The target is the nitrogen regulatory protein P-II from Pseudomonadota, a bacterial signalling protein. The site is formed mainly by two helices and the loops beside them.

Target sequence: MYDATKLVIITERTILDGVTALIEQGGATGYTHVDAGGKGSRGKRSASRPGISGVMSNVKIESIVADRKTAEEIITAVATKYFQHYSGIAYVEPVEILRRHKFEV

Starting antibody Fv: VH: EVQLVQSGAEVKKPGASVKVSCKASGYTFTTNAYHWVRQAPGQGLEWIGGILGGVGKTFYRRKFQGRVTMTADTSTSTVYMELSSLRSEDTAVYYCARMSFLSLGSFDYWGQGTLVTVSS VL: DVQVTQSPSSLSASVGDRVTITCRSSQSIDGGDPPQTLSWYLHKPGKAPQLLIYEISNRFSGVPDRFSGSGSGTDFTLTISSLQPEDFATYYCQQSYKHTSTFGQGTKVEIK

Backbone model:
Amino acid sequence: MYDATKLVIITERTILDGVTALIEQGGATGYTHVDAGGKGSRGKRSASRPGISGVMSNVKIESIVADRKTAEEIITAVATKYFQHYSGIAYVEPVEILRRHKFEV
Amino acid sequence: EVQLVQSGAEVKKPGASVKVSCKASGYTFTTNAYHWVRQAPGQGLEWIGGILGGVGKTFYRRKFQGRVTMTADTSTSTVYMELSSLRSEDTAVYYCARMSFLSLGSFDYWGQGTLVTVSS
Amino acid sequence: DVQVTQSPSSLSASVGDRVTITCRSSQSIDGGDPPQTLSWYLHKPGKAPQLLIYEISNRFSGVPDRFSGSGSGTDFTLTISSLQPEDFATYYCQQSYKHTSTFGQGTKVEIK
């Protein structure tokens, strides 16, 4: 098992591609995302509406990187660029992974 | 502080290839992207493509796909652009430029430019 | 691909003039998913381009406050409130989406 850091970003779908661009630029080799619902700790979110199909307005984005500094730089960039105008939170978690080589392209 | 230093001018014949280097210093190389932009005589700026410094993922303008290869060497903090099958219309000044986290989508620092001349 | 078109292609002005350059994108920049951005550059012969404005309206570090950017949707404007001798140059708008970019054709600002 190898030590690594998971970054997690929960935010609005409208910035998904902007956030994943920052994740890739920061040195992550991959990410996953899932649809999410919820209420922010500030009690406010941008006026997000389910589409006609009922699509959730939020996403949870996860990526695992080799070290905490990389994860922190990425989530800081996301917060700096987007969280003034879009609802969201970002955090890191220590994790153990089976394969160290997955951080290489 | 932040610097991008490019390799020197080159003269090439049609059909040859050119490889231009861009050495970065003064910041974390692997959290930035590096893009190449050229200006032919009497023309405007033309985006060629870019590369992520950390993972080496590339993005090429369709016009250059198949002729351009960009690489990054993290150990020397250097990016390279190679353009093959050169034509006279490829004569231009070639710039490398940085796209940082704070300026995602824009190019905040530029290299000095490299003149590539393609003549028969 | 997104196209951006600048207007005018050139203009003549005097020191102290207010100068306005427009950029029109073929797609809306401030809508949709993901967000797109628009930036402005100054370019003088023999020198590298210089970033003036990023993300439509933010002045880059060290850029004088006579430069301002505005706009939304498909229409964007660079304004120089009082033209200085060092501002005679060619100006470019640039649209980006993730890691791809397109430059406008440029606007040459010449001394009258």
């Amino acid at each position: 098992m190898y030590d690594a850091t998971k970054l997690v970003i929960i935010t609005e779908r409208t910035i998904l591609d902007g956030v994943t661009a920052l994740i890739e630029q920061g040195g992550a080799t991959g990410y996953t995302h899932v649809d999410a619902g919820g209420k922010g700790s500030r009690g406010k979110r941008s006026a997000s509406r389910p589409g006609i199909s009922g699509v959730m307005s939020n996403v949870k984005i996860e990526s695992i990187v080799a070290d905490r500094k990389t994860a922190e730089e990425i989530i800081t960039a996301v917060a700096t660029k987007y969280f003034q105008h879009y609802s969201g939170i970002a955090y890191v978690e220590p994790v153990e992974i089976l394969r160290r080589h997955k951080f290489e392209v | 502080e932040v610097q991008l230093v490019q390799s020197g001018a080159e003269v090439k014949k049609p059909g040859a290839s050119v490889k231009v280097s861009c050495k970065a210093s003064g910041y974390t190389f692997t959290t930035n992207a590096y893009h190449w932009v050229r200006q032919a005589p009497g023309q405007g700026l033309e985006w060629i493509g870019g590369i992520l410094g950390g993972v080496g993922k590339t993005f090429y303008r369709r016009k250059f796909q198949g002729r351009v290869t960009m690489t990054a060497d993290t150990s020397t903090s250097t990016v390279y652009m190679e353009l093959s099958s050169l034509r006279s219309e490829d004569t231009a000044v070639y710039y490398c430029a940085r796209m940082s986290f704070l300026s995602l989508g824009s190019f905040d620092y530029w290299g000095q430019g490299t003149l590539v001349t393609v003549s028969s | 691909d997104v196209q951006v078109t600048q207007s005018p292609s050139s203009l003549s002005a005097s020191v102290g003039d207010r100068v306005t350059i427009t950029c029109r994108s073929s797609q809306s920049i401030d809508g949709g998913d993901p967000p797109q951005t628009l930036s402005w550059y100054l370019h003088k012969p023999g020198k590298a381009p210089q970033l003036l404005i990023y993300e439509i309206s933010n002045r880059f570090s060290g850029v004088p406050d006579r430069f301002s950017g505005s706009g939304s949707g498909t229409d964007f404007t660079l304004t120089i409130s009082s033209l200085q001798p060092e501002d005679f140059a060619t100006y470019y708008c640039q649209q980006s989406y993730k890691h791809t970019s397109t430059f406008g054709q440029g606007t040459k600002v010449e001394i009258k």

All structures and binding effects described here were computed, and none was measured. Binder residues carry H: or L: for the heavy or light chain, numbered sequentially along each; residues without a prefix are the target's.

## Round 1: H:T31R

H:Thr31, in CDR-H1, rested against Gly26. With arginine there, the design ranked about level with the start, which remained the parent sequence. The longer side chain hydrogen-bonded to Thr70 and the Gly26 backbone and formed a salt bridge with Glu73. The cost of ordering and desolvating it may have cancelled those gains.

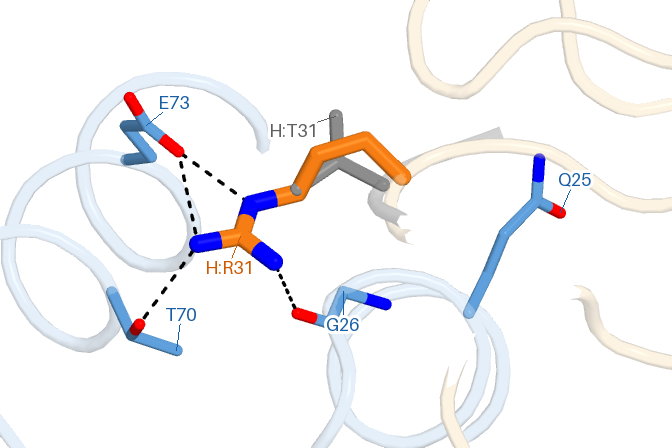
H:T31R near Gly26, Thr70 and Glu73, with the old side chain gray, the new one orange and target residues blue. Dashes in these pictures mark polar contacts in a single prediction; a bond that most other predictions lack is treated as absent in the text.

## Round 2: H:V55T + H:F101L

H:Val55 in CDR-H2 touched Gly27, Thr29 and Val105, while H:Phe101 in CDR-H3 lay across both helices, on Leu22, Gln25, Gly26, Glu73, Ile74 and Ala77. The pair was predicted to bind far better and became the parent sequence.

Threonine kept only Gly27, and leucine kept everything but Ile74. H:Thr28 and H:Thr31 gained hydrogen bonds to Glu73, while CDR-L3 let go of Asp17. The smaller leucine may have let CDR-H1 settle closer, though neither substitution was tested alone.

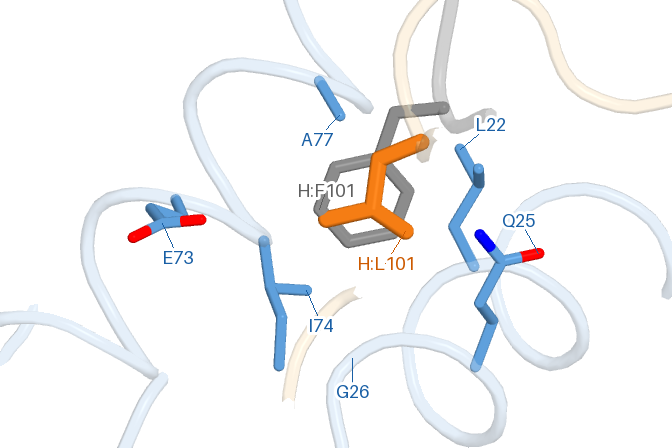
H:F101L among Leu22, Gln25, Gly26, Glu73, Ile74 and Ala77.

## Round 3: H:G54R

H:Gly54 in CDR-H2 only grazed Gly27 and Val105. Arginine ranked lower. It lay against Gly27, and H:Leu104 reached Ala21, but H:Thr31 lost its packing on Glu73. Possibly the added bulk shifted the neighbouring loops.

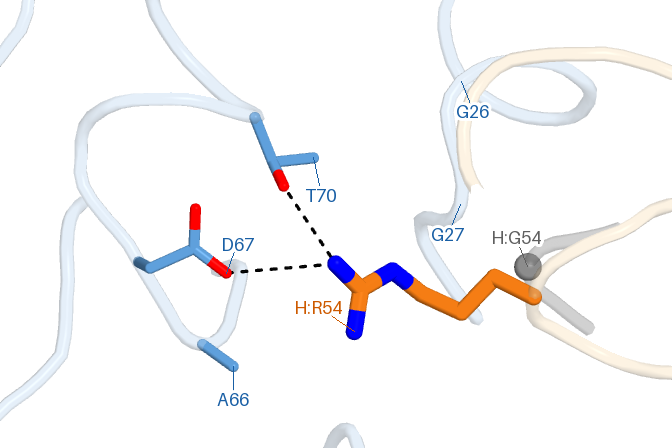
H:G54R beside Gly27, Asp67 and Thr70.

## Round 4: H:L52H + H:S100L

H:Leu52 in CDR-H2 covered Glu24 and Gln25, and H:Ser100 in CDR-H3 brushed Gln25. This variant ranked far lower. No reliable complex emerged, so its contacts were unknown. A more polar side chain at H:52 or crowding at H:100 could have been responsible.

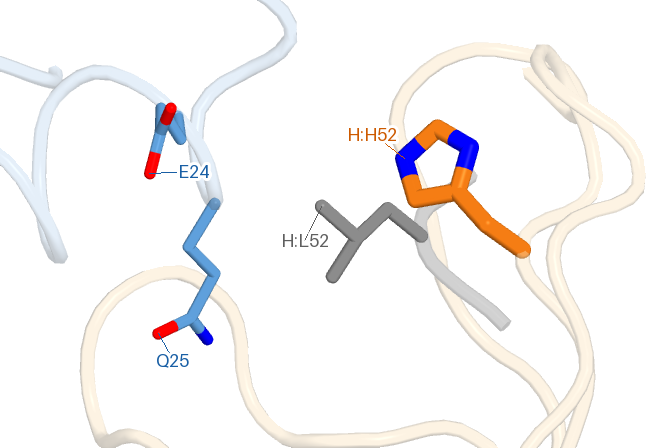
H:L52H with Glu24 and Gln25.

## Round 5: H:L52I

The same leucine, on Glu24 and Gln25, became its beta-branched isomer. Predicted binding hardly changed, and the parent sequence stayed. Isoleucine retained only Gln25, and H:Lys57 lost its salt bridge to Glu24, suggesting that the Glu24 contacts contributed little.

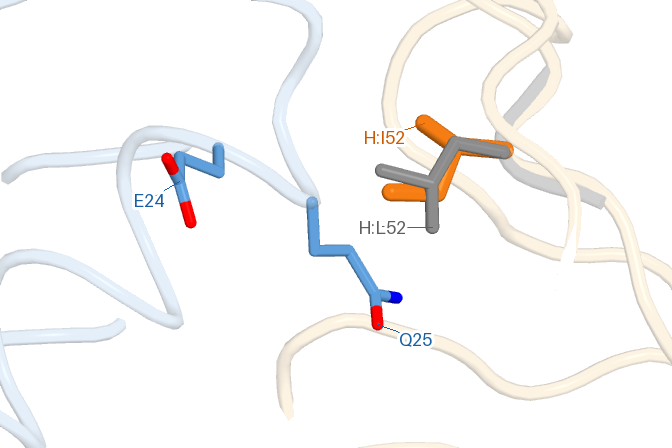
H:L52I next to Glu24 and Gln25.

## Round 6: H:T31S

H:Thr31 now sat against Gly26, Thr70 and Glu73, hydrogen-bonding to the last. Serine was predicted to bind far worse. The hydrogen bond and Gly26 contact survived, but packing on Thr70 and Glu73 vanished, as did that of H:Thr28 on Glu73. Threonine's methyl group probably supplied a close fit that a hydroxyl alone could not. The arginine tolerated earlier had also reached Thr70.

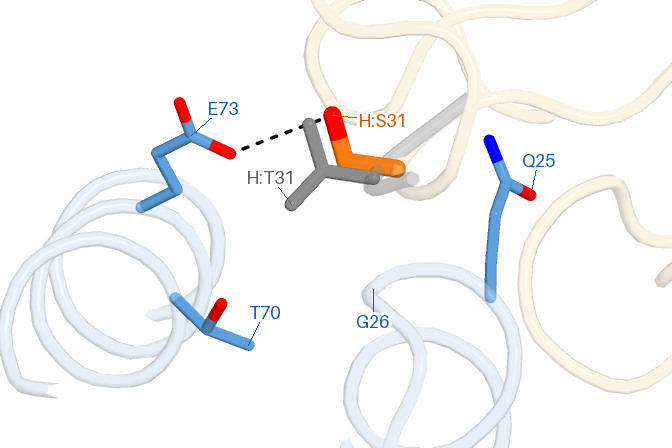
H:T31S near Gly26, Thr70 and Glu73.

## Round 7: H:S100D

H:Ser100 had only marginal contact with Gln25. Placing aspartate there lowered the ranking. The Gln25 contact stayed marginal, but Glu73 lost its hydrogen bond from H:Thr28 and its contact with H:Leu101. An added negative charge may have been unwelcome near that glutamate.

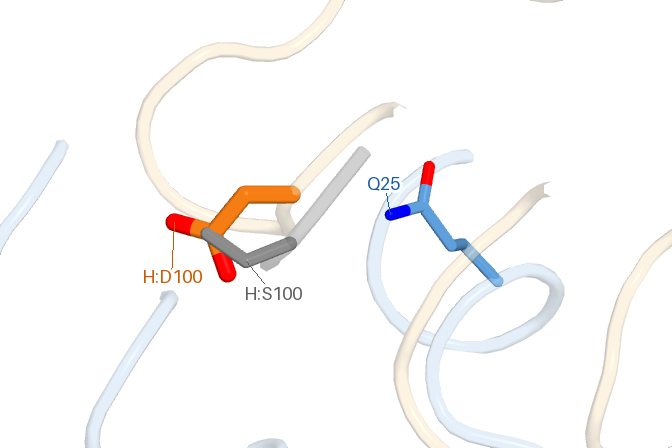
H:S100D beside Gln25.

## Round 8: H:G56S

H:Gly56 in CDR-H2 just reached Val105. Serine made no appreciable difference to the ranking and was not kept. It touched Val105 just as lightly, as might be expected at a rim position with spare room.

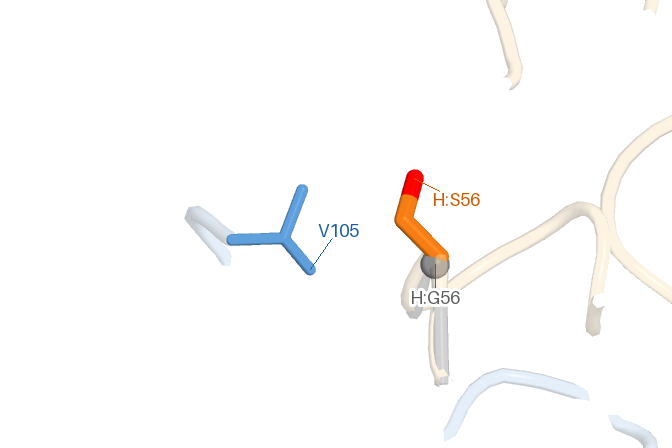
H:G56S with Val105.

## Round 9: H:N32D

H:Asn32 in CDR-H1 skimmed Gln25. The aspartate variant was predicted to bind worse. Its own contact was unchanged, yet H:Thr28 and H:Thr31 both lost their hydrogen bonds to Glu73. Since asparagine and aspartate are nearly the same shape, charge was the likely cause.

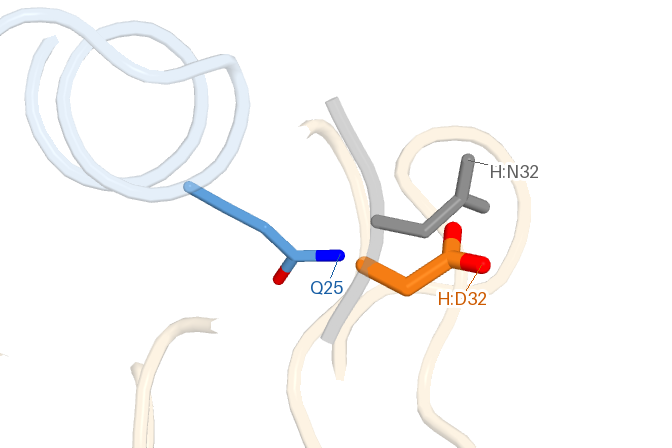
H:N32D near Gln25.

## Round 10: H:N32A + H:M99Y

H:Asn32 lay at the edge of Gln25, to which H:Met99 in CDR-H3 made a backbone hydrogen bond. Together the substitutions ranked far lower, with no dependable binding geometry. Tyrosine may have displaced that backbone, or alanine may have removed support for CDR-H1.

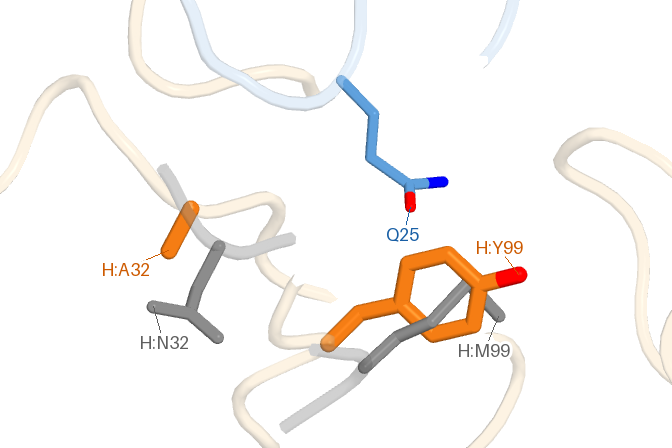
H:M99Y and H:N32A around Gln25.

## Round 11: H:A33N + H:T55W

H:Ala33 in CDR-H1 fitted against Gln25, and H:Thr55 against Gly27. Predicted binding was far worse, and the antibody could not be placed with confidence. Both substitutions enlarged small contact residues, so crowding at either was plausible.

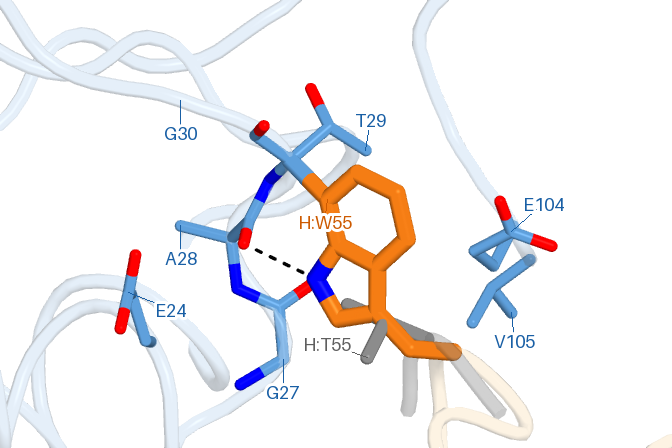
H:T55W near Glu24, Gly27, Thr29 and Val105.

## Round 12: H:L52F + L:H99F

H:Leu52 contacted Glu24 and Gln25, while L:His99 in CDR-L3 scarcely met Gln25. The double substitution ranked higher and was carried forward.

H:Phe52 kept both contacts, L:Phe99 settled on Ala21 and Gln25, and L:Asp33 gained contact with Thr14. Flat, nonpolar rings probably covered this helix face more fully, although the credit could not be divided between them.

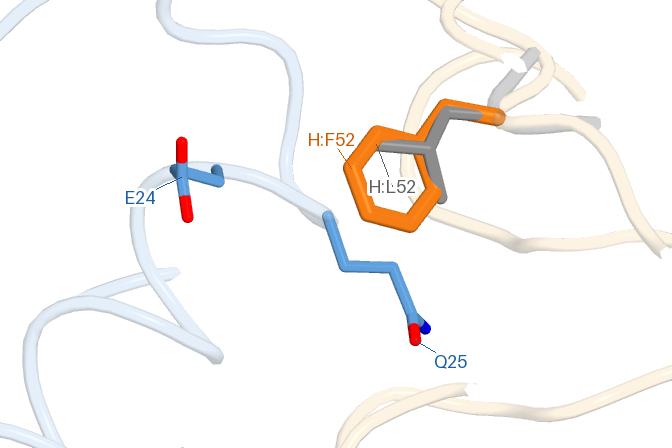
H:L52F with Glu24 and Gln25.

## Round 13: H:L104F

H:Leu104 in CDR-H3 leaned on Leu22. Phenylalanine was predicted to bind better and joined the parent sequence. Its ring spanned Leu22 and Gln25, while L:Phe99 gave up Gln25 and H:Leu102 gained a backbone hydrogen bond to Lys81. The larger side chain may have both filled space and seated the loop better.

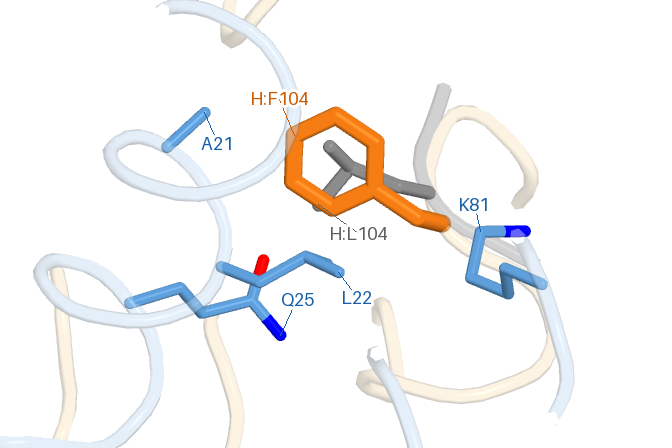
H:L104F among Ala21, Leu22, Gln25 and Lys81.

## Round 14: H:N32S + L:G32L

H:Asn32 grazed Gln25, and L:Gly32 in CDR-L1 had no consistent target contact. The ranking was essentially unchanged, so neither substitution was retained. Serine still grazed Gln25 and leucine reached Tyr86, but H:Leu101 lost Ala77. A peripheral gain may have offset a central loss.

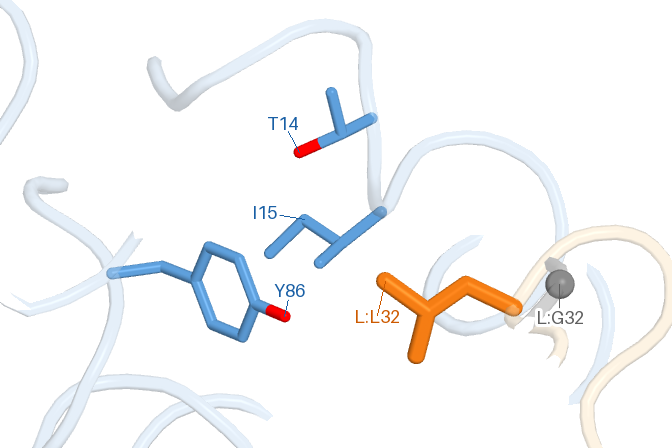
L:G32L near Thr14, Ile15 and Tyr86.

## Round 15: L:P35L

L:Pro35 in CDR-L1 made a glancing contact with Tyr82. Leucine ranked alongside the parent sequence and was left out. It met Asp17, and L:Pro34 met Gly18, but L:Asp33 lost Thr14 and Ile15, and H:Leu102 lost its bond to Lys81. The exchange appeared roughly even.

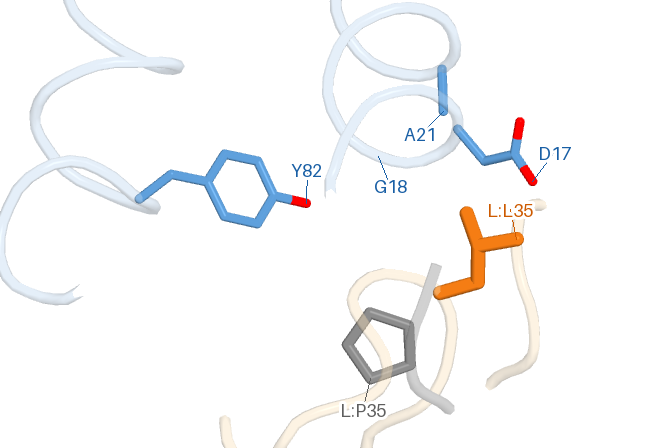
L:P35L beside Asp17, Gly18, Ala21 and Tyr82.

## Round 16: H:T31Y + H:L102D

H:Thr31 engaged Gly26, Thr70 and Glu73; H:Leu102 in CDR-H3 covered Ala77 and Thr80 and made a backbone hydrogen bond to Lys81. The variant was predicted to bind far worse and yielded no trustworthy complex. A rigid ring may not have fitted where flexible arginine had, or aspartate may have been poorly suited to a largely nonpolar patch.

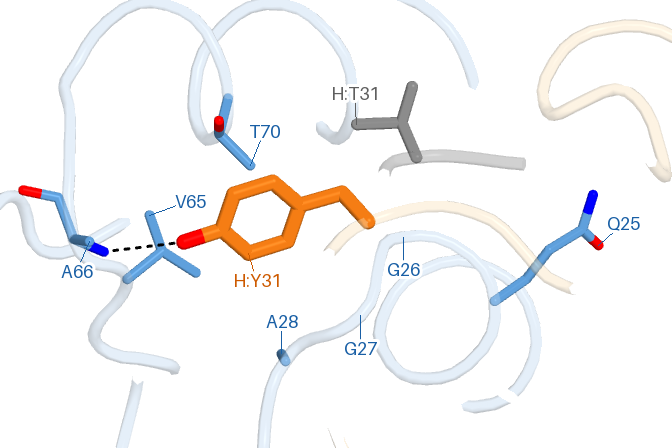
H:T31Y near Gly26, Gly27, Ala66 and Thr70.

## The resulting design

The best design came from round 13 and ranked far higher than the start. It carried H:L52F + H:V55T + H:F101L + H:L104F + L:H99F.

Final sequence: VH: EVQLVQSGAEVKKPGASVKVSCKASGYTFTTNAYHWVRQAPGQGLEWIGGIFGGTGKTFYRRKFQGRVTMTADTSTSTVYMELSSLRSEDTAVYYCARMSLLSFGSFDYWGQGTLVTVSS VL: DVQVTQSPSSLSASVGDRVTITCRSSQSIDGGDPPQTLSWYLHKPGKAPQLLIYEISNRFSGVPDRFSGSGSGTDFTLTISSLQPEDFATYYCQQSYKFTSTFGQGTKVEIK

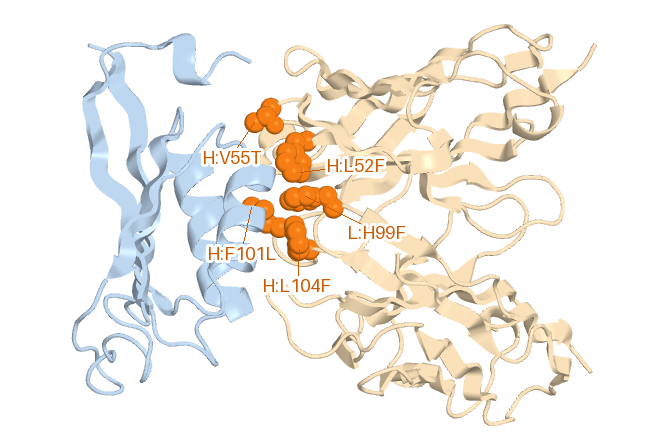
The final complex, with the target pale blue, the binder pale orange and side chains that differ from the start as orange spheres.

## What the target wanted

The predictions favored nonpolar cover over the helix face from Ala21 to Gly26. In the best design, H:Leu101 bridged the two helices, H:Leu102 covered Ala77 and Thr80, and phenylalanines occupied H:52, H:104 and L:99. Of the retained substitutions, only H:L104F was tested alone.

Polar contacts surrounded this core: H:Thr28 and H:Thr31 with Glu73, a backbone hydrogen bond from H:Met99 to Gln25, L:Glu55 with Lys81, and L:Asp33 with the backbone from Leu16 to Gly18. At H:31, threonine was strongly preferred to serine.

The predictions disfavored aspartate at H:32 or H:100 and arginine at H:54, each of which eroded contact with Glu73. Paired substitutions also suggested caution with extra bulk at H:31, H:33, H:55, H:99 and H:100, histidine at H:52 and charge at H:102. New contacts at the rim brought no predicted benefit when existing ones were lost in exchange.